A protein surface that sets a helix rich in lysine and arginine beside the exposed edge and face of a beta sheet poses a mixed chemical problem. A binder has to accommodate positive charges, backbone groups seeking hydrogen bonds and nonpolar side chains, all with one small fold. Here that surface belonged to Cas2, a bacterial CRISPR-associated endoribonuclease.

The target sequence was: MRVLVMFDLPVVTKRERRTATKFRKYLLNEGYVMLQYSIYYRICNGYDMAKKFSYQIENHVPEKGSVRMLTLTEKQFSEMRLLVGDPLPNEEKVKSDNLTVF

The starting design, an 84-residue minibinder, was: NRLYIIIIPNLDGSYTMIIAIYSTEAMRRARARIRAEGDDLSDDDLQQDVMDAAFRATLVVPGKDYEDALRRGFEAVRAWEAAQ

Co-folded model of the target and the binder:
Amino acid sequence: MRVLVMFDLPVVTKRERRTATKFRKYLLNEGYVMLQYSIYYRICNGYDMAKKFSYQIENHVPEKGSVRMLTLTEKQFSEMRLLVGDPLPNEEKVKSDNLTVF
Amino acid sequence: NRLYIIIIPNLDGSYTMIIAIYSTEAMRRARARIRAEGDDLSDDDLQQDVMDAAFRATLVVPGKDYEDALRRGFEAVRAWEAAQ
């Protein structure tokens, strides 16, 4: 199964942007992988491990902002569809008017 | 605006559509503002900051099947846009 982490953090000031960067790097250091902007996932072996990850995230969430978490089965993750995705930074291409509907 | 859409099949055969909405105008303004601050950011860190600043909403929309989730999802986007 996989834990999906979706966040919305304030980034108006430079301090707020540093805080958001620290949270993103925390997720990367804990084994999360970016799925798309503000959405990360991590592989876990079961619901007990997912609960542990949830507790760890709650302790690192910045004071302002929101974080949403979702546990997906491997079937749900494999069948999940991404529409109108900008390529991740290592994919080199962004299409203008980035809505692709089927 | 720019939309990023995740469609997740639920165990009962229904679907959940998650839509992240970003302002393309805010992307341009944030990029210019953050570059003007003169920080030594990698290209990836700059892009992450730009997208965070451009974020406007997340919509979570259920549908009874794939097509229903898409229809309801885009209706929700239009409703959100009209309310701005």
């Amino acid at each position: 199964m996989r834990v999906l982490v979706m966040f919305d953090l304030p980034v108006v000031t430079k301090r707020e942007r540093r805080t958001a960067t620290k949270f993103r790097k925390y997720l990367l250091n804990e084994g999360y992988v970016m799925l798309q902007y503000s959405i990360y996932y991590r592989i876990c072996n079961g619901y007990d491990m997912a609960k542990k990850f949830s507790y760890q995230i709650e302790n690192h969430v910045p004071e302002k902002g929101s974080v949403r978490m979702l546990t997906l089965t491997e079937k749900q993750f494999s069948e999940m569809r991404l529409l109108v995705g900008d390529p991740l930074p290592n994919e080199e291409k962004v299409k203008s008017d980035n809505l692709t509907v089927f | 605006n720019r939309l990023y859409i995740i469609i997740i099949p639920n165990l009962d055969g229904s679907y959940t559509m998650i839509i992240a909405i970003y302002s393309t105008e805010a992307m341009r303004r944030a990029r210019a503002r953050i570059r003007a601050e003169g920080d030594d950011l990698s290209d990836d860190d700059l892009q992450q900051d730009v997208m965070d600043a451009a974020f406007r909403a997340t919509l979570v929309v259920p549908g009874k099947d794939y097509e229903d989730a898409l229809r309801r999802g885009f209706e929700a986007v239009r409703a959100w846009e009209a309310a701005q």

Every structure and effect described here came from a computed model and its assessment of the interface, with nothing measured in the laboratory.

At the outset, the binder's first strand paired with the target strand carrying R81 and L83. Its acidic residues faced the target helix bearing K14, R17 and R24, while its second helix lay against target Y37. Each step altered the baseline, meaning the best design so far, and was compared with it. Substitutions always refer to the binder.

The first step, I5L/Q48E, was predicted to be deleterious. Binder I5 had paired its backbone with target L83, and binder Q48 had rested against target R24 and Y37. The variant could not be placed reliably, so there were no new contacts to interpret, and neither substitution could be singled out.

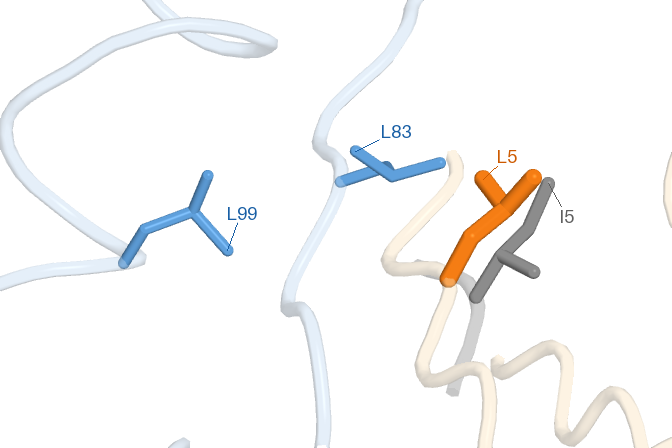
I5L is shown near target L83 and L99, with the old side chain gray, the new one orange and target residues blue. These views use one predicted model apiece and draw its polar contacts as dashes; the discussion ignores those that don't recur across predictions.

Next, I6L/F74R came out far ahead in the prediction and became the baseline. On the binder's first strand, leucine 6 kept the isoleucine's contacts with target M80 and L82 but gave up Q36 and I39. In the third helix, F74 had only grazed target L99, and arginine found no lasting partner. Elsewhere, binder D49 gained a salt bridge to target R18, while binder P9 lost its hydrogen bond to target Q76. These contacts did not readily explain so large a gain, and the credit belonged to the pair.

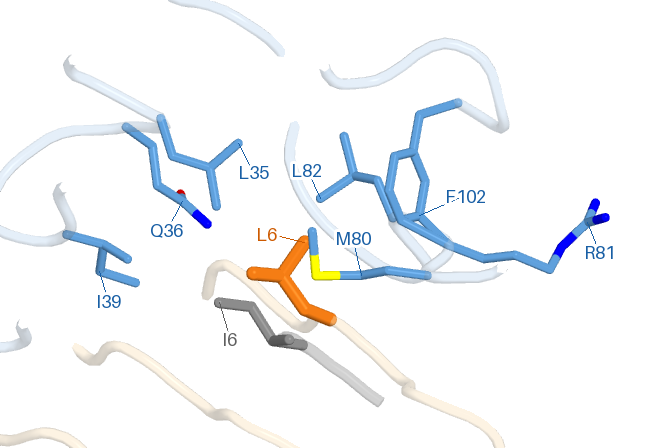
I6L is shown with target Q36, I39, M80 and L82.

Q48L/D49W, in the binder's second helix, was predicted to be strongly deleterious. Leucine 48 still lay against target R24 and Y37. Tryptophan 49 stayed against target R17, but a hydrogen bond to T21 replaced the salt bridge to R18. Losing an acid beside that basic helix was a plausible cause, although the two substitutions were not separated here.

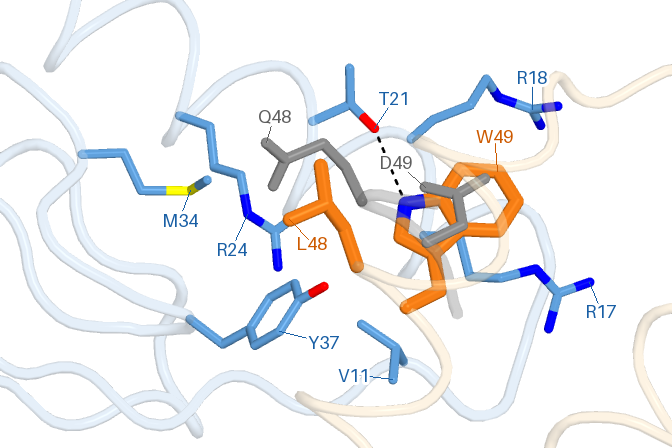
Q48L/D49W is shown with target R17, R18, T21, R24 and Y37.

D49A on its own came out far behind in the prediction. Alanine still touched target R17 but could not bridge to R18, and binder D39 shifted its salt bridge from target K14 to R17. Both a small and a large uncharged residue had now appeared in poor variants, suggesting that negative charge was what position 49 contributed.

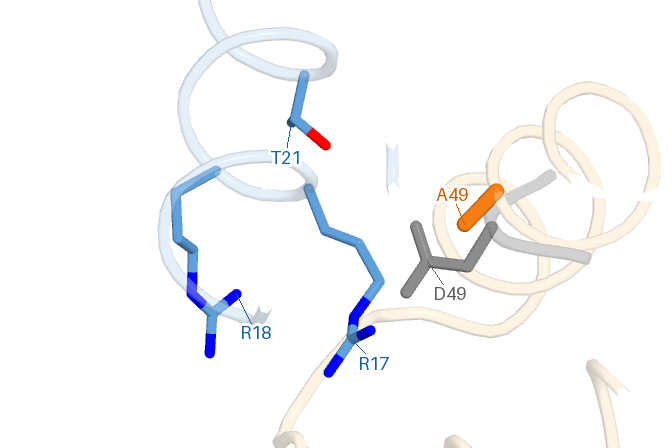
D49A is shown beside target R17, R18 and T21.

L70V, in the third helix, was predicted to be deleterious. Leucine had brushed target L83, and valine made equally faint contact with target F102. The interface offered little explanation, though the smaller side chain may have supported the binder's own fold less well.

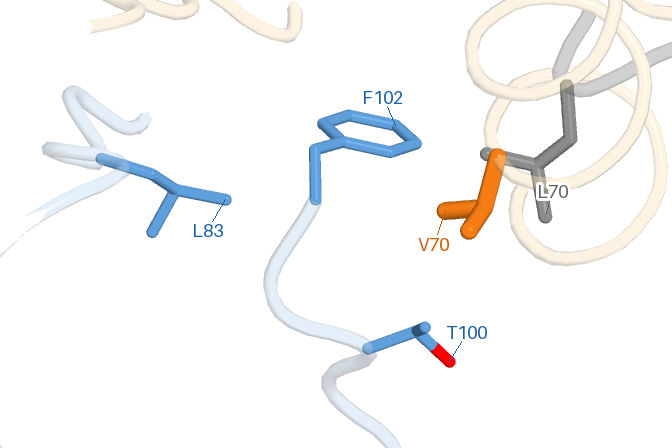
L70V is shown near target L83, T100 and F102.

With L3F/D44A, the design came out far behind in the prediction. Binder L3, on the first strand, had lightly touched target V84 and G85, while binder D44, in the second helix, had no consistent partner. No trustworthy arrangement of the complex emerged, leaving the cause unresolved.

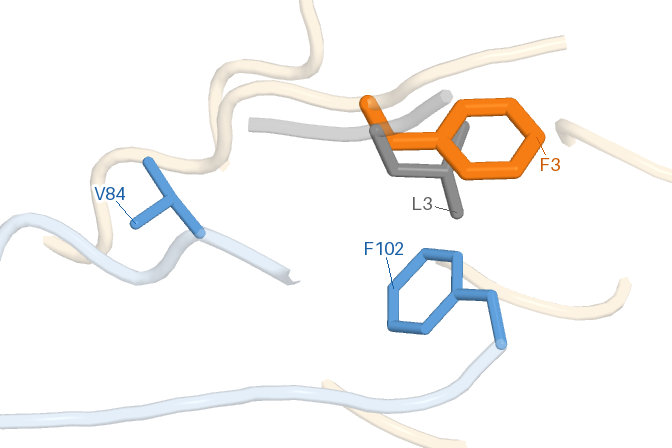
L3F is shown near target V84 and F102.

F55K, on the binder's third strand, was predicted to be beneficial and was carried forward. Phenylalanine had leaned on target D8 and S38, whereas lysine hydrogen-bonded to S38 and the backbone of target F7. A flexible donor probably suited this polar spot better than an aromatic ring. Binder P9 and L11 also engaged target Q76, and binder D45 gained a salt bridge to target K25, although the bridge from binder D49 to target R18 disappeared.

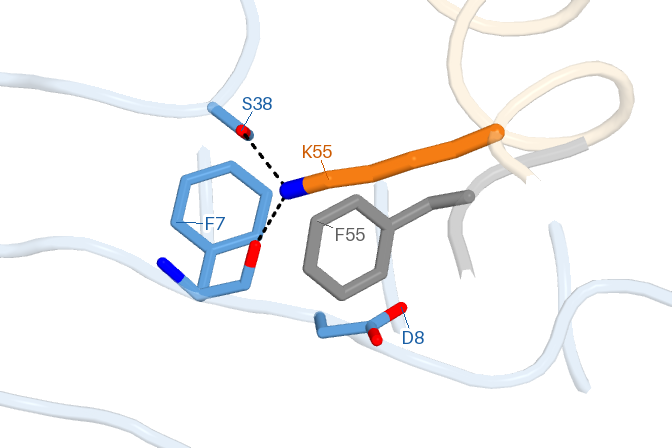
F55K is shown with target F7, D8 and S38.

Y66W/L70Q, in the third helix, was predicted to be neutral, so the baseline stood. Tryptophan lay more fully against target R81 than tyrosine had, while position 70 had no persistent target contact before or after. The closer packing brought no net advantage in this combination.

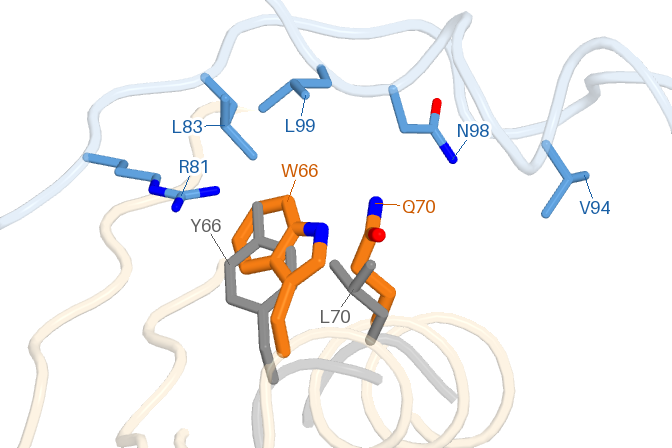
Y66W/L70Q is shown near target R81, L83 and L99.

K55T came out behind in the prediction. Threonine kept a hydrogen bond to target S38, but its backbone partner was target Y37 instead of F7. The binder's first strand gained contacts, while binder P9 and L11 let go of target Q76. Polarity alone seemed insufficient, and the reach of lysine probably mattered.

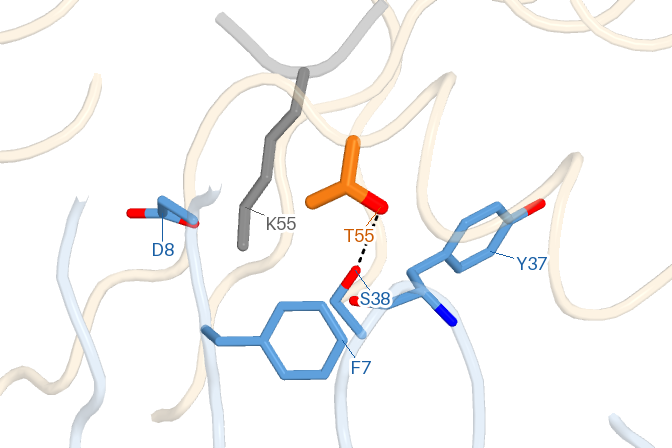
K55T is shown with target F7, D8, Y37 and S38.

The next step, Q48N, came out level in the prediction and was not kept. The shorter amide stayed against target R24 but no longer reached Y37. Binder L6 lost contact with target L82, and binder D52 lost its salt bridge to target R24, all at no apparent cost.

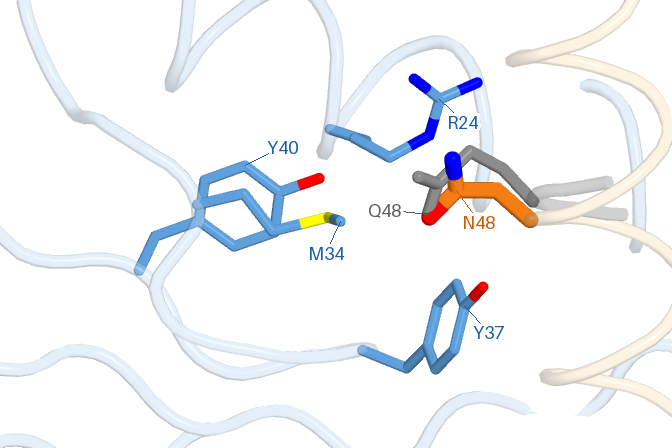
Q48N is shown with target R24, M34, Y37 and Y40.

D52L, in the second helix, was predicted to be beneficial and joined the baseline. Aspartate had touched target V11 and formed a salt bridge with R24, whereas leucine nestled against both F7 and V11 of the target. Binder D44 took over the pairing with R24 and binder D39 added one with target R17, though hydrogen bonds to target T21 and S38 were lost. The likely lesson was that this spot preferred a nonpolar side chain, with another acid available to serve the arginine.

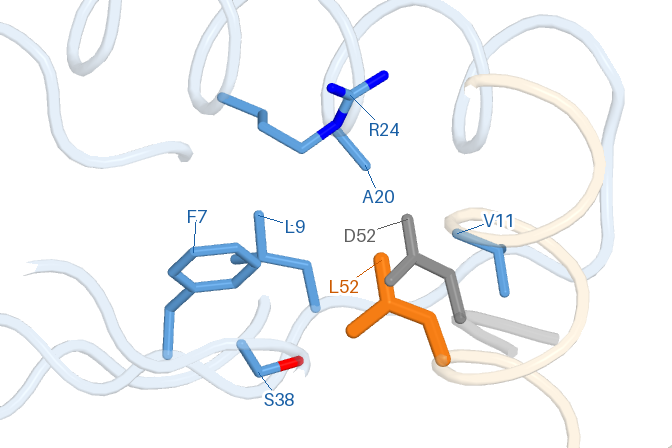
D52L is shown with target F7, L9, V11 and R24.

D39I, in the loop between the binder's first two helices, came out behind in the prediction. Aspartate had formed salt bridges with target K14 and R17, while isoleucine scarcely reached R17. New polar contacts from binder K55 and T58 to target D8 apparently did not make up for the missing charge.

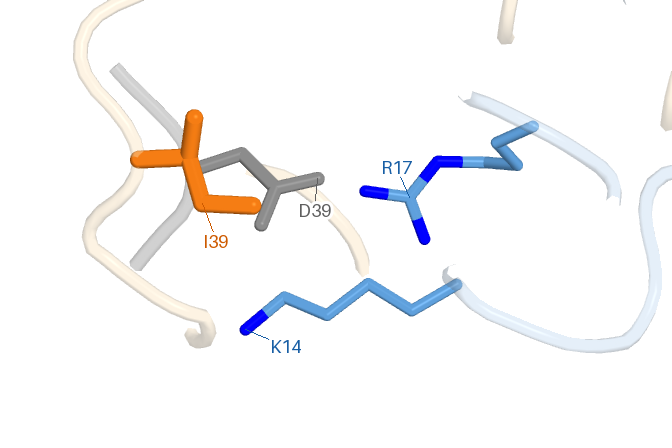
D39I is shown beside target K14 and R17.

I5L, now made alone, was predicted to be neutral and was not retained. The backbone hydrogen bond to target L83 survived, while the side chain moved its packing from L83 to target F102. This cast suspicion on Q48E in the first step, although the baseline had changed since then.

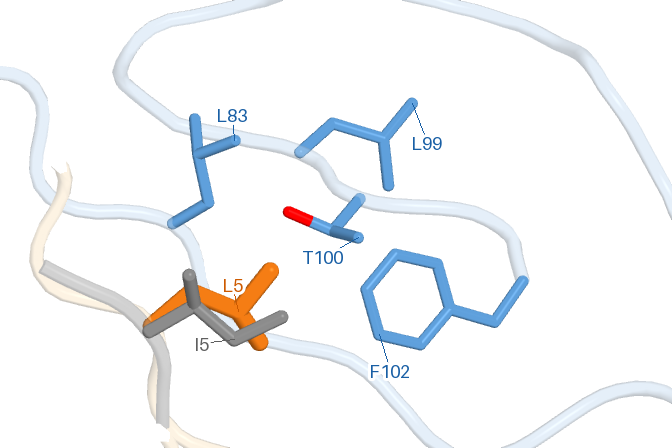
I5L is shown with target L83, L99, T100 and F102.

D39N was predicted to be deleterious. Asparagine, close to aspartate in shape but uncharged, only skimmed target K14 and R17, and the salt bridges vanished. Added contacts with target D8 again failed to compensate. Together with the isoleucine result, this pointed to charge as the useful property in this loop.

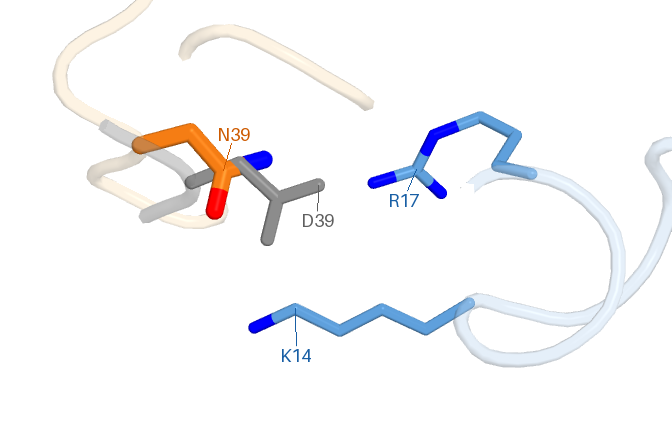
D39N is shown beside target K14 and R17.

L52F came out far behind in the prediction. The ring kept leucine's contacts with target F7 and V11 and extended to S38. However, binder K55 exchanged its hydrogen bond to the F7 backbone for a salt bridge with target D8, and binder D39 lost its bridge to target R17. Phenylalanine may have been too bulky to fit without disturbing its neighbours.

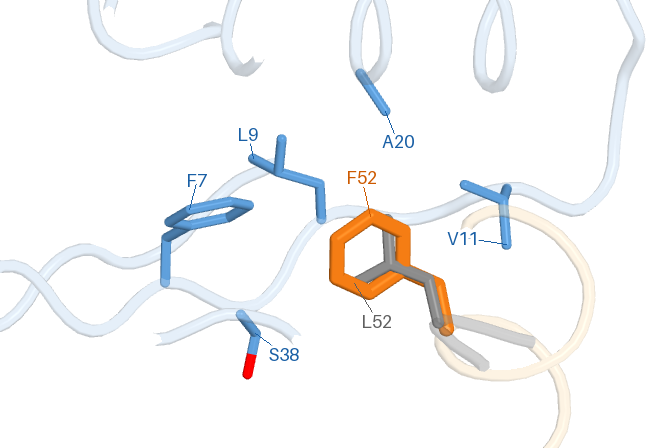
L52F is shown with target F7, V11, A20 and S38.

D39E/E81Y was predicted to be neutral, leaving the baseline unchanged. Glutamate 39 paired with target R18 in place of K14 and R17. In the third helix, tyrosine 81 settled against target P87, where glutamate had made no regular contact. The result was consistent with either acid serving at position 39, though the two substitutions could have offset each other.

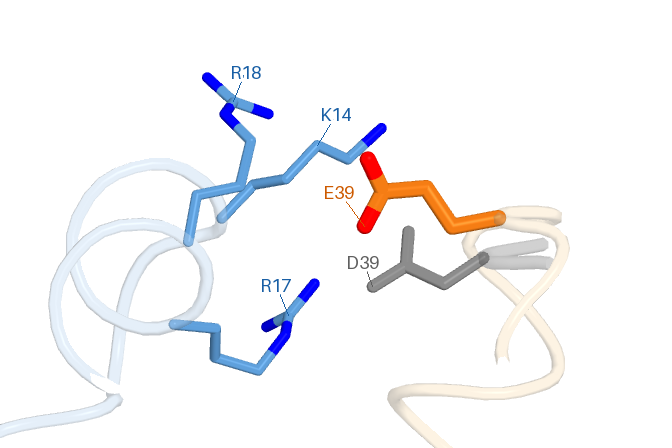
D39E is shown beside target K14, R17 and R18.

The best design overall carried I6L/D52L/F55K/F74R and came out far ahead of the start in the prediction, with a confidently modelled interface.

Its sequence was: NRLYILIIPNLDGSYTMIIAIYSTEAMRRARARIRAEGDDLSDDDLQQDVMLAAKRATLVVPGKDYEDALRRGREAVRAWEAAQ

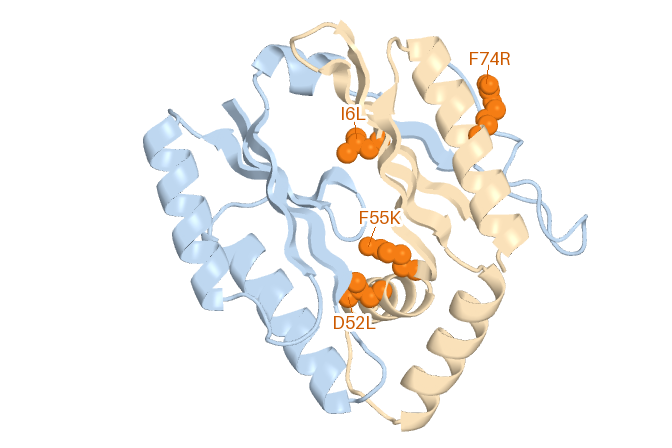
The whole final complex is shown with the target pale blue, the binder pale orange and side chains that differ from the start as orange spheres.

So what did this target want from a binder? The predictions favored a first strand whose backbone, at positions 3, 5 and 7, paired with target G85, L83 and R81, with binder L6 and I8 covering target M80. Either isoleucine or leucine served at position 5, and leucine 6 was favored in company with arginine 74. Binder Y4, Q47, Q48 and M51 gathered around target Y37. Near target F7, the preferred side chains were a medium-sized aliphatic one at 52 and a long hydrogen-bond donor at 55. Facing the basic helix, the predictions favored acids at binder positions 39 and 49, accompanied by salt bridges from binder E37, D44 and D45. They argued against removing the charge at 39 or 49, shortening lysine 55 to threonine or leucine 70 to valine, and placing phenylalanine at 52 or 55.